User: What chemical problem does a binder face on this DUF1617 family protein from Bacillaceae? The starting design is a 66-residue minibinder.

Target sequence: MKIAIENGKLVGCISVLEKLQIKGLKSIHRTRLANILIENLKRVSKEEEQLKKDHSKKDEKGEAIVIDGKYDVEDMDALKEDMDKFLKETVVIEGGDSPVFLKSVKQSLEESEVEWVGKESYDYAYLYEAFENSENPKEENK

Starting binder: DAVVAFFLDQLREAGEEYSPSEVMPRLDALLDYKRRLAAGEGSPEELERELRRQFEEKDREARAQQ

Co-folded model of the target and the binder:
């Protein structure tokens, strides 16, 4: 079982997982997935910083110029275009030979008593669909 | 925990407006709060005040960078 989560959706997915009101082995499985997403978010954060640096004006040593704590971006439209593409790239989470923990988390999402309100419901739906696509892949045009 | 739930909502809202690198420090603060609370490293009230201060500081910094 593999789930794919966009870089830009990691924070929302972590929030949904952490709000699940579960105990015991189900909580261990939820925490395992949440920790995997957190580690990916750390990597994504570093890659985003590098992307901002790459779009920044450089000093005589080739280092990104920082003015008042902000990168001095050379072309904001170019940065925005790259950032939009970057945030839509996905991280893939695999259960390996033991898909039990991903199936456990999906079941916890299905059985959740949390009332997802407003924009939370979109984050919940996004994460749930990532599991649905993994188990019941929709037809791909390939 | 109601404190964790409240700040998770703040984090999710921040994630809608700010990029991963801008929200990561708030997630770090929340994780540190949870670790310290579980380890008994301070009173719950003191830990919540520190977490609130960190979220406010990071939000102010992110707004200043826009």
């Amino acid at each position: 079982m593999k789930i794919a989560i966009e870089n830009g959706k990691l924070v929302g997915c972590i929030s949904v997982l952490e709000k699940l009101q579960i105990k015991g082995l189900k909580s261990i499985h939820r925490t395992r997935l949440a920790n995997i997403l957190i580690e990916n978010l750390k990597r994504v954060s570093k890659e985003e910083e590098q992307l901002k640096k790459d779009h920044s004006k450089k000093d005589e040593k080739g280092e990104a110029i920082v003015i008042d704590g902000k990168y001095d971006v050379e072309d904001m439209d170019a940065l925005k275009e790259d950032m939009d593409k970057f945030l839509k790239e996905t991280v893939v989470i695999e259960g390996g030979d033991s898909p039990v923990f991903l199936k456990s988390v999906k079941q916890s999402l299905e059985e959740s008593e949390v009332e997802w309100v407003g924009k939370e419901s979109y984050d919940y739906a996004y994460l749930y669909e990532a599991f649905e696509n993994s188990e019941n892949p929709k037809e791909e045009n390939k | 925990d109601a404190v964790v739930a409240f700040f998770l909502d703040q984090l999710r809202e921040a994630g809608e407006e700010y990029s991963p690198s801008e929200v990561m420090p708030r997630l770090d603060a929340l994780l540190d709060y949870k670790r310290r609370l579980a380890a008994g490293e301070g009173s719950p009230e003191e830990l919540e005040r520190e977490l609130r201060r960190q979220f406010e500081e990071k939000d102010r910094e992110a707004r200043a960078q826009q």

Expert: It has to cover a mostly helical surface where oily and charged side chains lie close together. The target's V11, I38, L41, V44 and L87 offer nonpolar contact, while its E18, K19, E48, K119 and D123 need water or a polar partner. The binder meets them mainly with its first two helices and the loop between. All structures here, and all verdicts on whether binding rises, falls or holds, come from computation, not measurement.

User: What does S21I do, near the start of the binder's second helix?

Expert: It is predicted to impair binding. Serine hydrogen-bonds to the target's E48, E49 and K52, which an isoleucine side chain cannot do. The variant has no reliable placement, so any role for those bonds is an inference. The starting design remains the parent sequence.

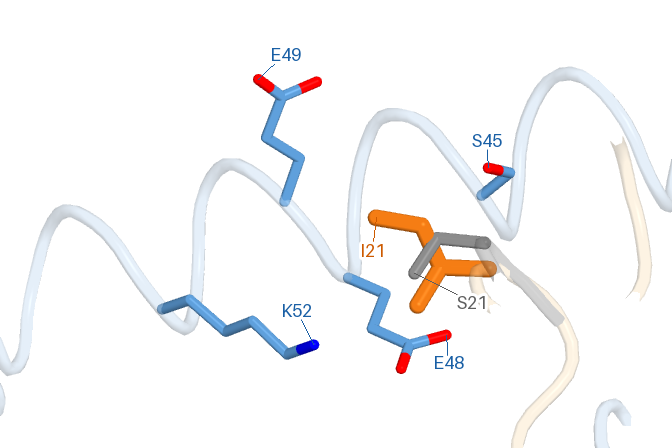
S21I beside the target's S45, E48, E49 and K52, with the old side chain gray, the new one orange and target residues blue. Dashes in these pictures mark polar contacts in a single prediction; the description keeps to bonds found in a majority of the models.

User: And S21I together with A5I, in the first helix?

Expert: The pair is a predicted gain and becomes the parent sequence. A5 has no steady contact, whereas I5 grazes the target's K19. I21 keeps the backbone hydrogen bond to the target's E48 and rests against E48 and E49. Comparison with the previous round shows that A5I makes the difference when I21 is present, though so light a touch hardly explains it.

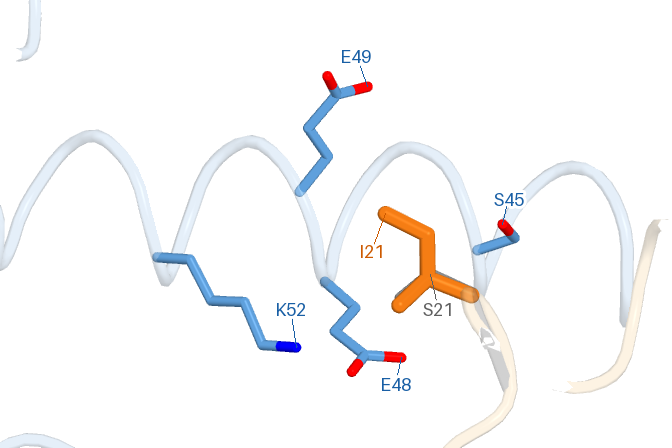
S21I with the target's S45, E48, E49 and K52.

User: What about L11D in the first helix?

Expert: It is expected to reduce affinity sharply, and is dropped. The binder's L11 only brushes the target's V11, yet with aspartate no dependable complex emerges. A charge beside valine would be costly to strip of water, and leucine may also support the binder's own fold.

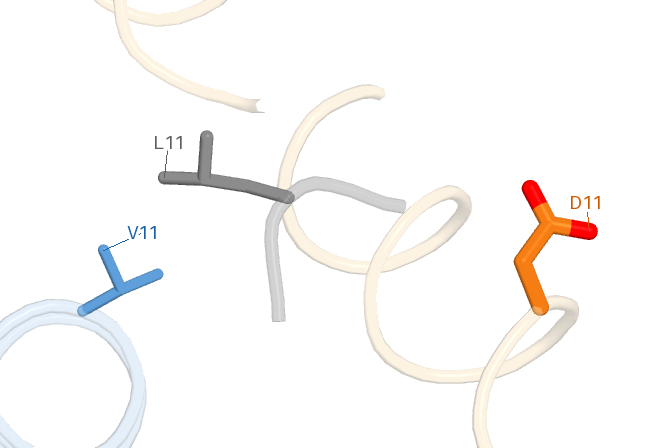
L11D near the target's V11, with the variant laid onto the earlier design's pose.

User: How does L27V fare in the second helix?

Expert: This replacement is computed to be favorable and joins the parent sequence. Valine lies against the target's I38, as leucine does. Elsewhere, the binder's L8 gains a backbone hydrogen bond to the target's S15, and its L11 settles against V11. The shorter side chain may let the first helix sit closer.

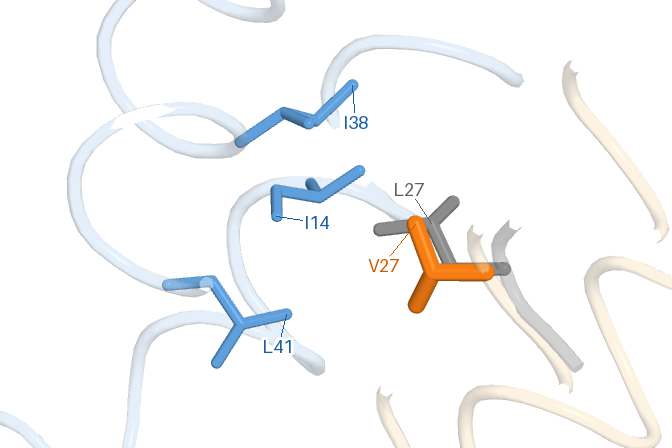
L27V among the target's I14, I38 and L41.

User: One turn earlier in that helix, what does M24N do?

Expert: A large loss is predicted, so methionine stays. M24 stretches across the target's L41, K42 and S45. Asparagine keeps only K42 of these, and the binder adopts a different pose. A short, polar amide is probably a poor substitute for a flexible chain that covers leucine.

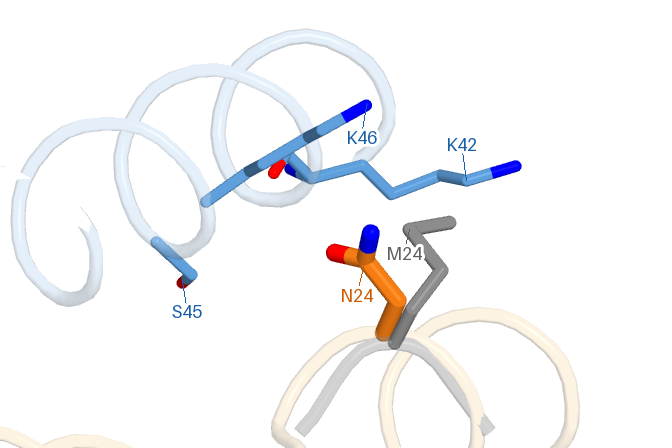
M24N with the target's K42, S45 and K46, the old binder laid onto the new pose.

User: Suppose I21S restores the serine, with K58W in the third helix?

Expert: Together they are expected to hurt badly, and neither is kept. S21 hydrogen-bonds to the target's E48 and touches S45, but gives up isoleucine's contact with E49. Position 58 has no steady target contact with either side chain. The binder's L8 also loses its bond to S15, and its R12 no longer nestles against the target's K119 and D123. Neither replacement can be blamed separately.

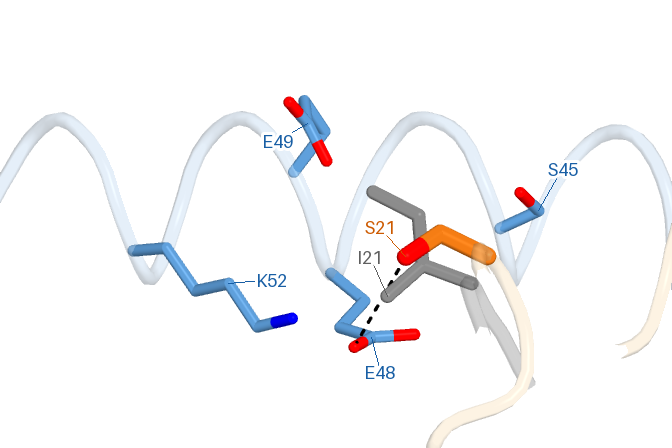
I21S beside the target's S45, E48, E49 and K52.

User: What happens with P20G, where the second helix begins?

Expert: Binding is predicted to be severely impaired, and the parent sequence stands. The proline ring fits against the target's L41, V44 and L87, while the glycine variant cannot be placed with confidence. Glycine removes both nonpolar surface and backbone rigidity, and either could matter.

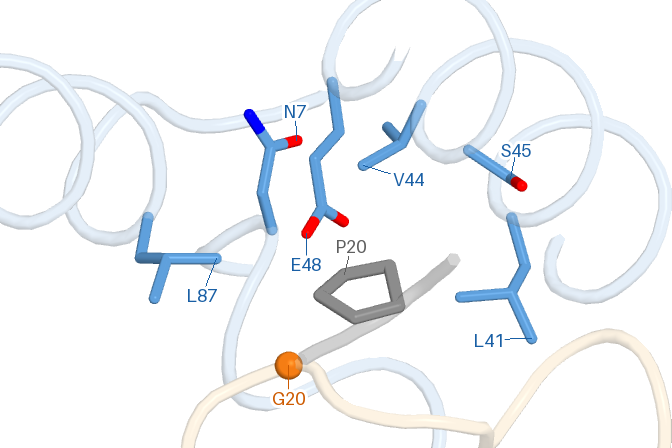
P20G with the target's N7, L41, V44, S45, E48 and L87, the variant laid onto the earlier design's pose.

User: What about M24Y with V27M?

Expert: The combination is computed to be strongly unfavorable and is set aside. In the parent sequence, M24 covers the target's L41, K42 and S45, and V27 meets I38. The variant has no trustworthy pose. Enlarging side chains on neighboring turns may crowd the interface, though their effects cannot be separated.

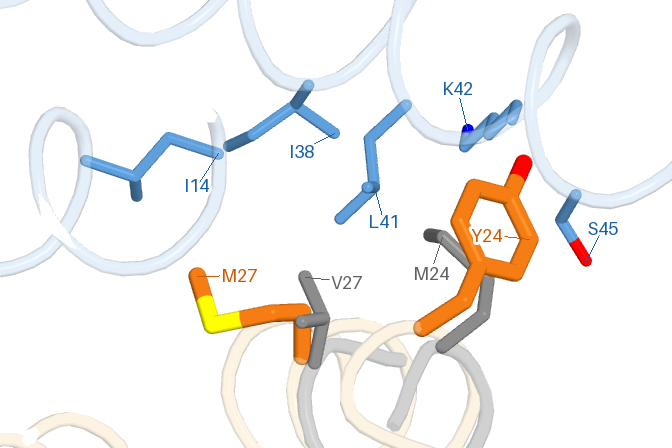
M24Y and V27M with the target's I14, I38, L41, K42 and S45, the variant laid onto the earlier design's pose.

User: In the binder's loop, how does S19K do?

Expert: It brings a large predicted loss, so serine remains. S19 hydrogen-bonds to the target's E48. Lysine could in principle pair with that glutamate, but the model finds no convincing complex. The position seems to suit a short hydroxyl, which may also cap the following helix.

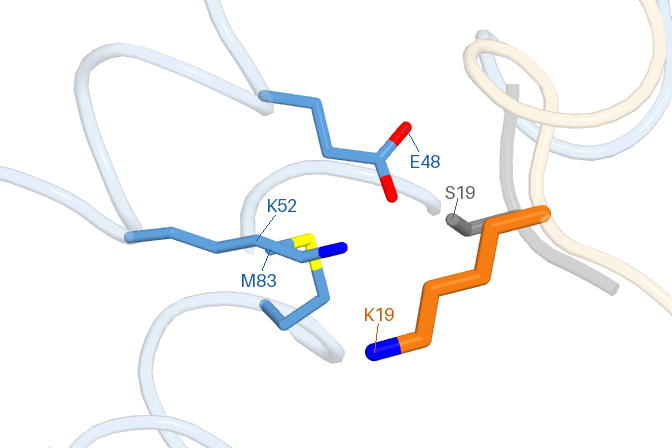
S19K near the target's E48, K52 and M83.

User: And P20N combined with I21L?

Expert: They are expected to reduce affinity greatly and are not carried forward. N20 hydrogen-bonds to the target's E48 and the backbone of N7. It still touches L41, but loses proline's contacts with V44 and L87. L21 retains the backbone bond to E48 and contact with E49. Meanwhile, the binder's S19 loses its bond to E48, and L8 its bond to S15. The new polar contacts apparently do not repay what the pair gives up.

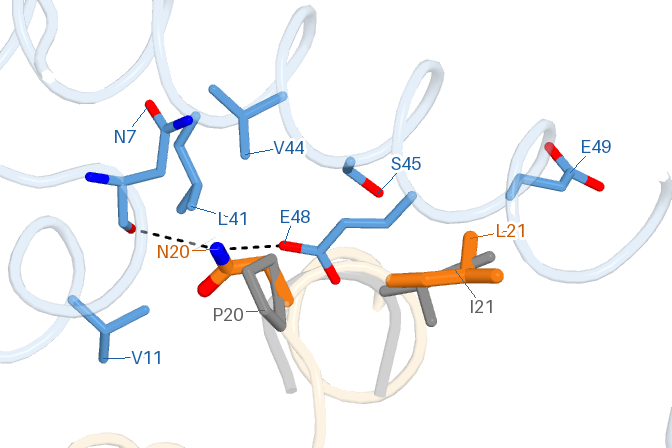
P20N and I21L with the target's N7, V11, L41, V44, S45, E48 and E49.

User: What comes of D9F, in the first helix, with M24F?

Expert: This pair is predicted to impair binding heavily and is discarded. The binder's D9 forms a salt bridge with the target's K19, though it also sits near the like-charged E120. Phenylalanine cannot form that bridge, and at position 24 it puts a rigid ring where methionine adapts to L41, K42 and S45. With no reliable structure, either could be responsible.

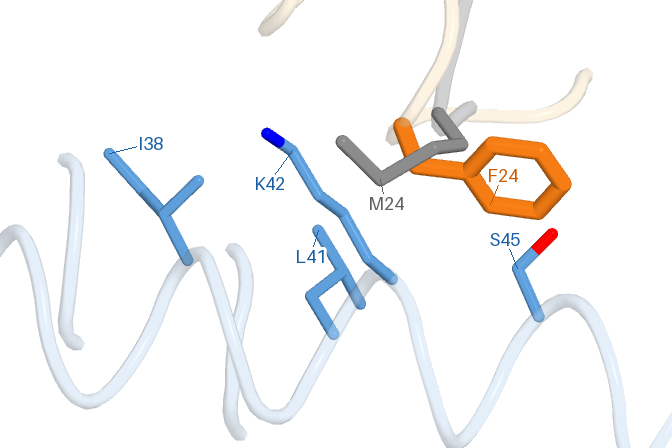
M24F with the target's I38, L41, K42 and S45, the variant laid onto the earlier design's pose.

User: Back in the loop, what does S19H do?

Expert: Histidine is expected to hurt considerably, leaving the parent sequence unchanged. It can donate a hydrogen bond, as serine does to the target's E48, but the variant's placement is uncertain. Taken with lysine, this suggests that size and geometry matter beyond simply having a donor.

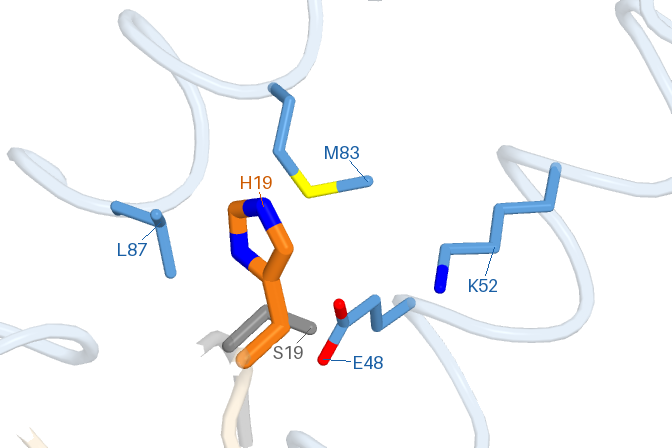
S19H near the target's E48, K52, M83 and L87.

User: What about A62N, toward the end of the third helix?

Expert: It is expected to enhance affinity and enters the parent sequence. Neither alanine nor asparagine makes steady contact with the target, so the contacts do not explain the result.

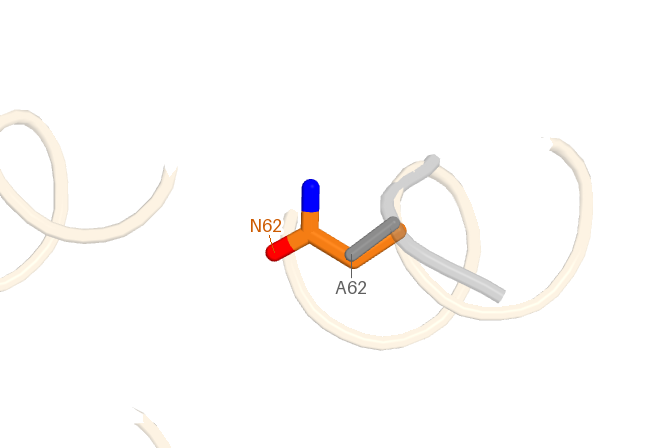
A62N, with no target residue close enough to be drawn.

User: How do P20E and M24E fare together?

Expert: They are computed to be highly unfavorable, and both are dropped. The binder shifts to another pose, where E20 makes a backbone hydrogen bond to the target's K52 and E24 lies along K42, S45 and K46. Neither retains contact with L41, and proline's contacts with V44 and L87 disappear. Charged side chains plausibly steer the helix away from that oily patch.

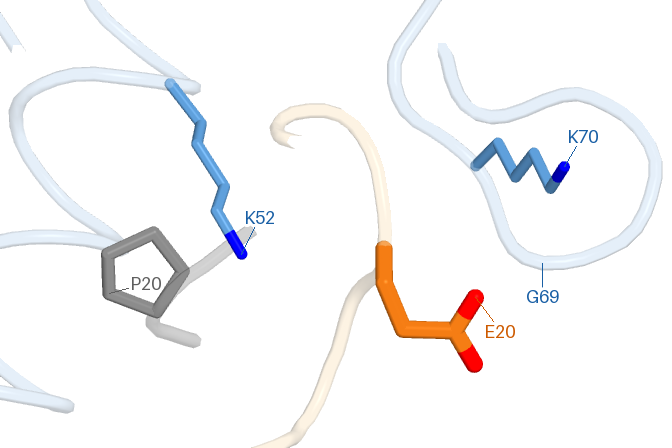
P20E with the target's K52, G69 and K70, the old binder laid onto the new pose.

User: And S19P with D28F, in the second helix?

Expert: The prediction is a steep loss, so neither is adopted. Proline lacks the hydroxyl that serine offers the target's E48, and it constrains the loop. D28 only skims the target's K42. No credible pose shows what phenylalanine does there. The result fits the other replacements of S19, but D28F may contribute.

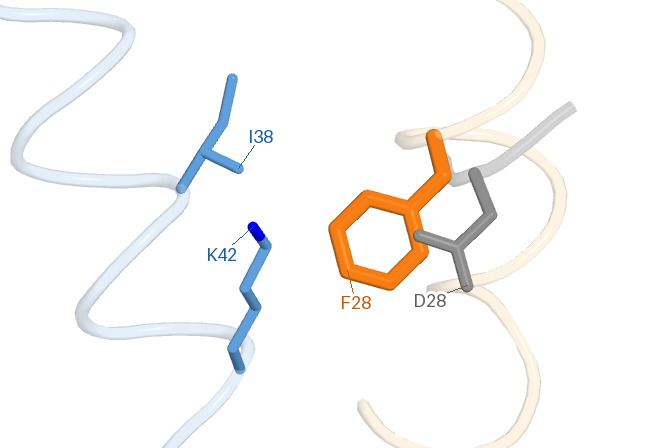
D28F near the target's I38 and K42.

User: What does L8M do alongside D28S?

Expert: The two are expected to reduce affinity, and the parent sequence stays. L8 lies against the target's E18 and K19, with a backbone hydrogen bond to S15. M8 touches I14, S15 and E18, but loses that bond and K19. S28 gives up the faint contact with K42, and the binder's V23 loses the target's V11. The fit may shift subtly, though neither replacement is isolated.

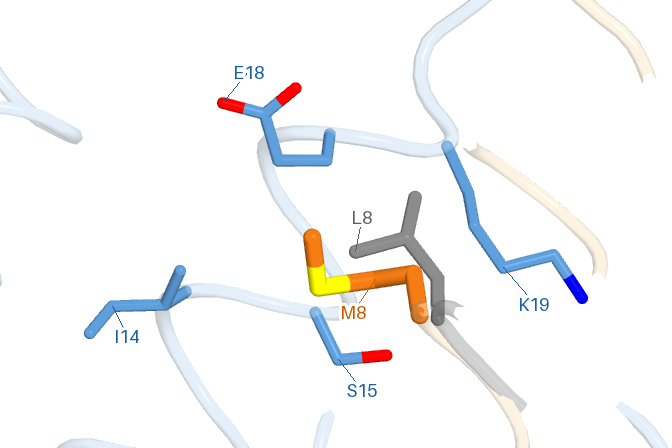
L8M among the target's I14, S15, E18 and K19.

User: What about L8A with V27E?

Expert: A major loss is predicted, and the pair is rejected. Alanine would have little reach toward the target's E18 and K19, while glutamate would bring a charge to where valine meets I38. Both are plausible costs, but the complex is too uncertain to confirm either.

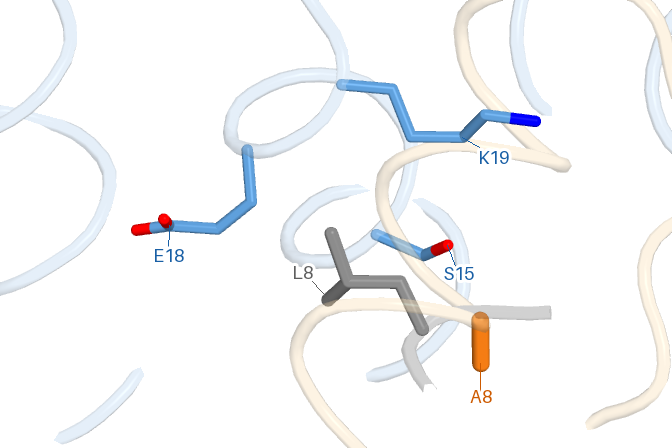
L8A with the target's S15, E18 and K19, the variant laid onto the earlier design's pose.

User: How does K34M turn out, farther along the second helix?

Expert: It is computed to be very unfavorable, so lysine stays. K34 forms a salt bridge with the target's E18, and the methionine variant has no well-defined binding position. Since methionine is similarly long but neutral, the positive charge is probably what counts.

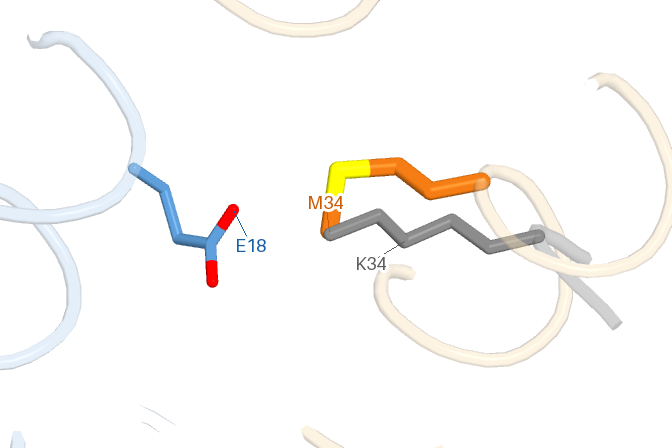
K34M beside the target's E18.

User: Which design is best overall?

Expert: The one carrying A5I, S21I, L27V and A62N. It is predicted to bind far better than the starting design, with a confidently modelled interface.

Best binder: DAVVIFFLDQLREAGEEYSPIEVMPRVDALLDYKRRLAAGEGSPEELERELRRQFEEKDRENRAQQ

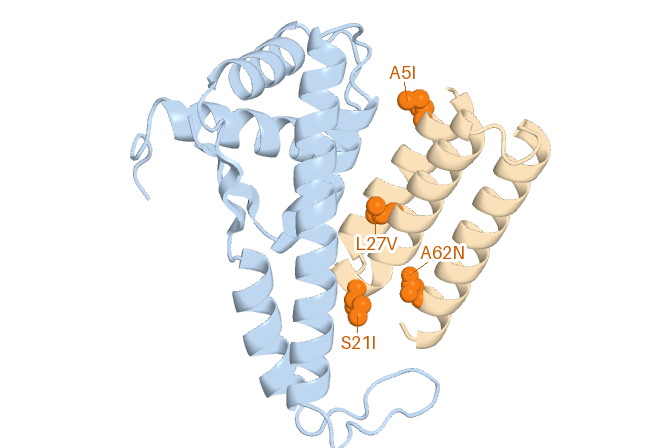
The whole final complex, with the target pale blue, the binder pale orange and side chains that differ from the start as orange spheres.

User: What does this target want from a binder?

Expert: The predictions favor a snug nonpolar center. Binder P20 supplies a compact ring against the target's L41, V44 and L87, M24 a flexible chain across L41, K42 and S45, and V27 a small branched group against I38. Binder L31 also meets I38, L11 and V23 cover V11, and L8 lies along E18 and K19. I21 is favored in company with I5, while the predicted benefit of N62 remains unexplained.

Around that center, the predictions favor specific polar partners: a small hydroxyl at binder position 19 for the target's E48, and a positive charge at position 34 for E18. Binder D9 and R12 form modelled salt bridges with the target's K19 and D123, though neither is tested alone.

They argue against aspartate at binder position 11, larger side chains at 19, glycine at 20, asparagine at 24 and removing the charge at 34. Charges at 20, 24 and 27 and aromatic rings at 24 also look worth avoiding, although that evidence comes only from paired replacements.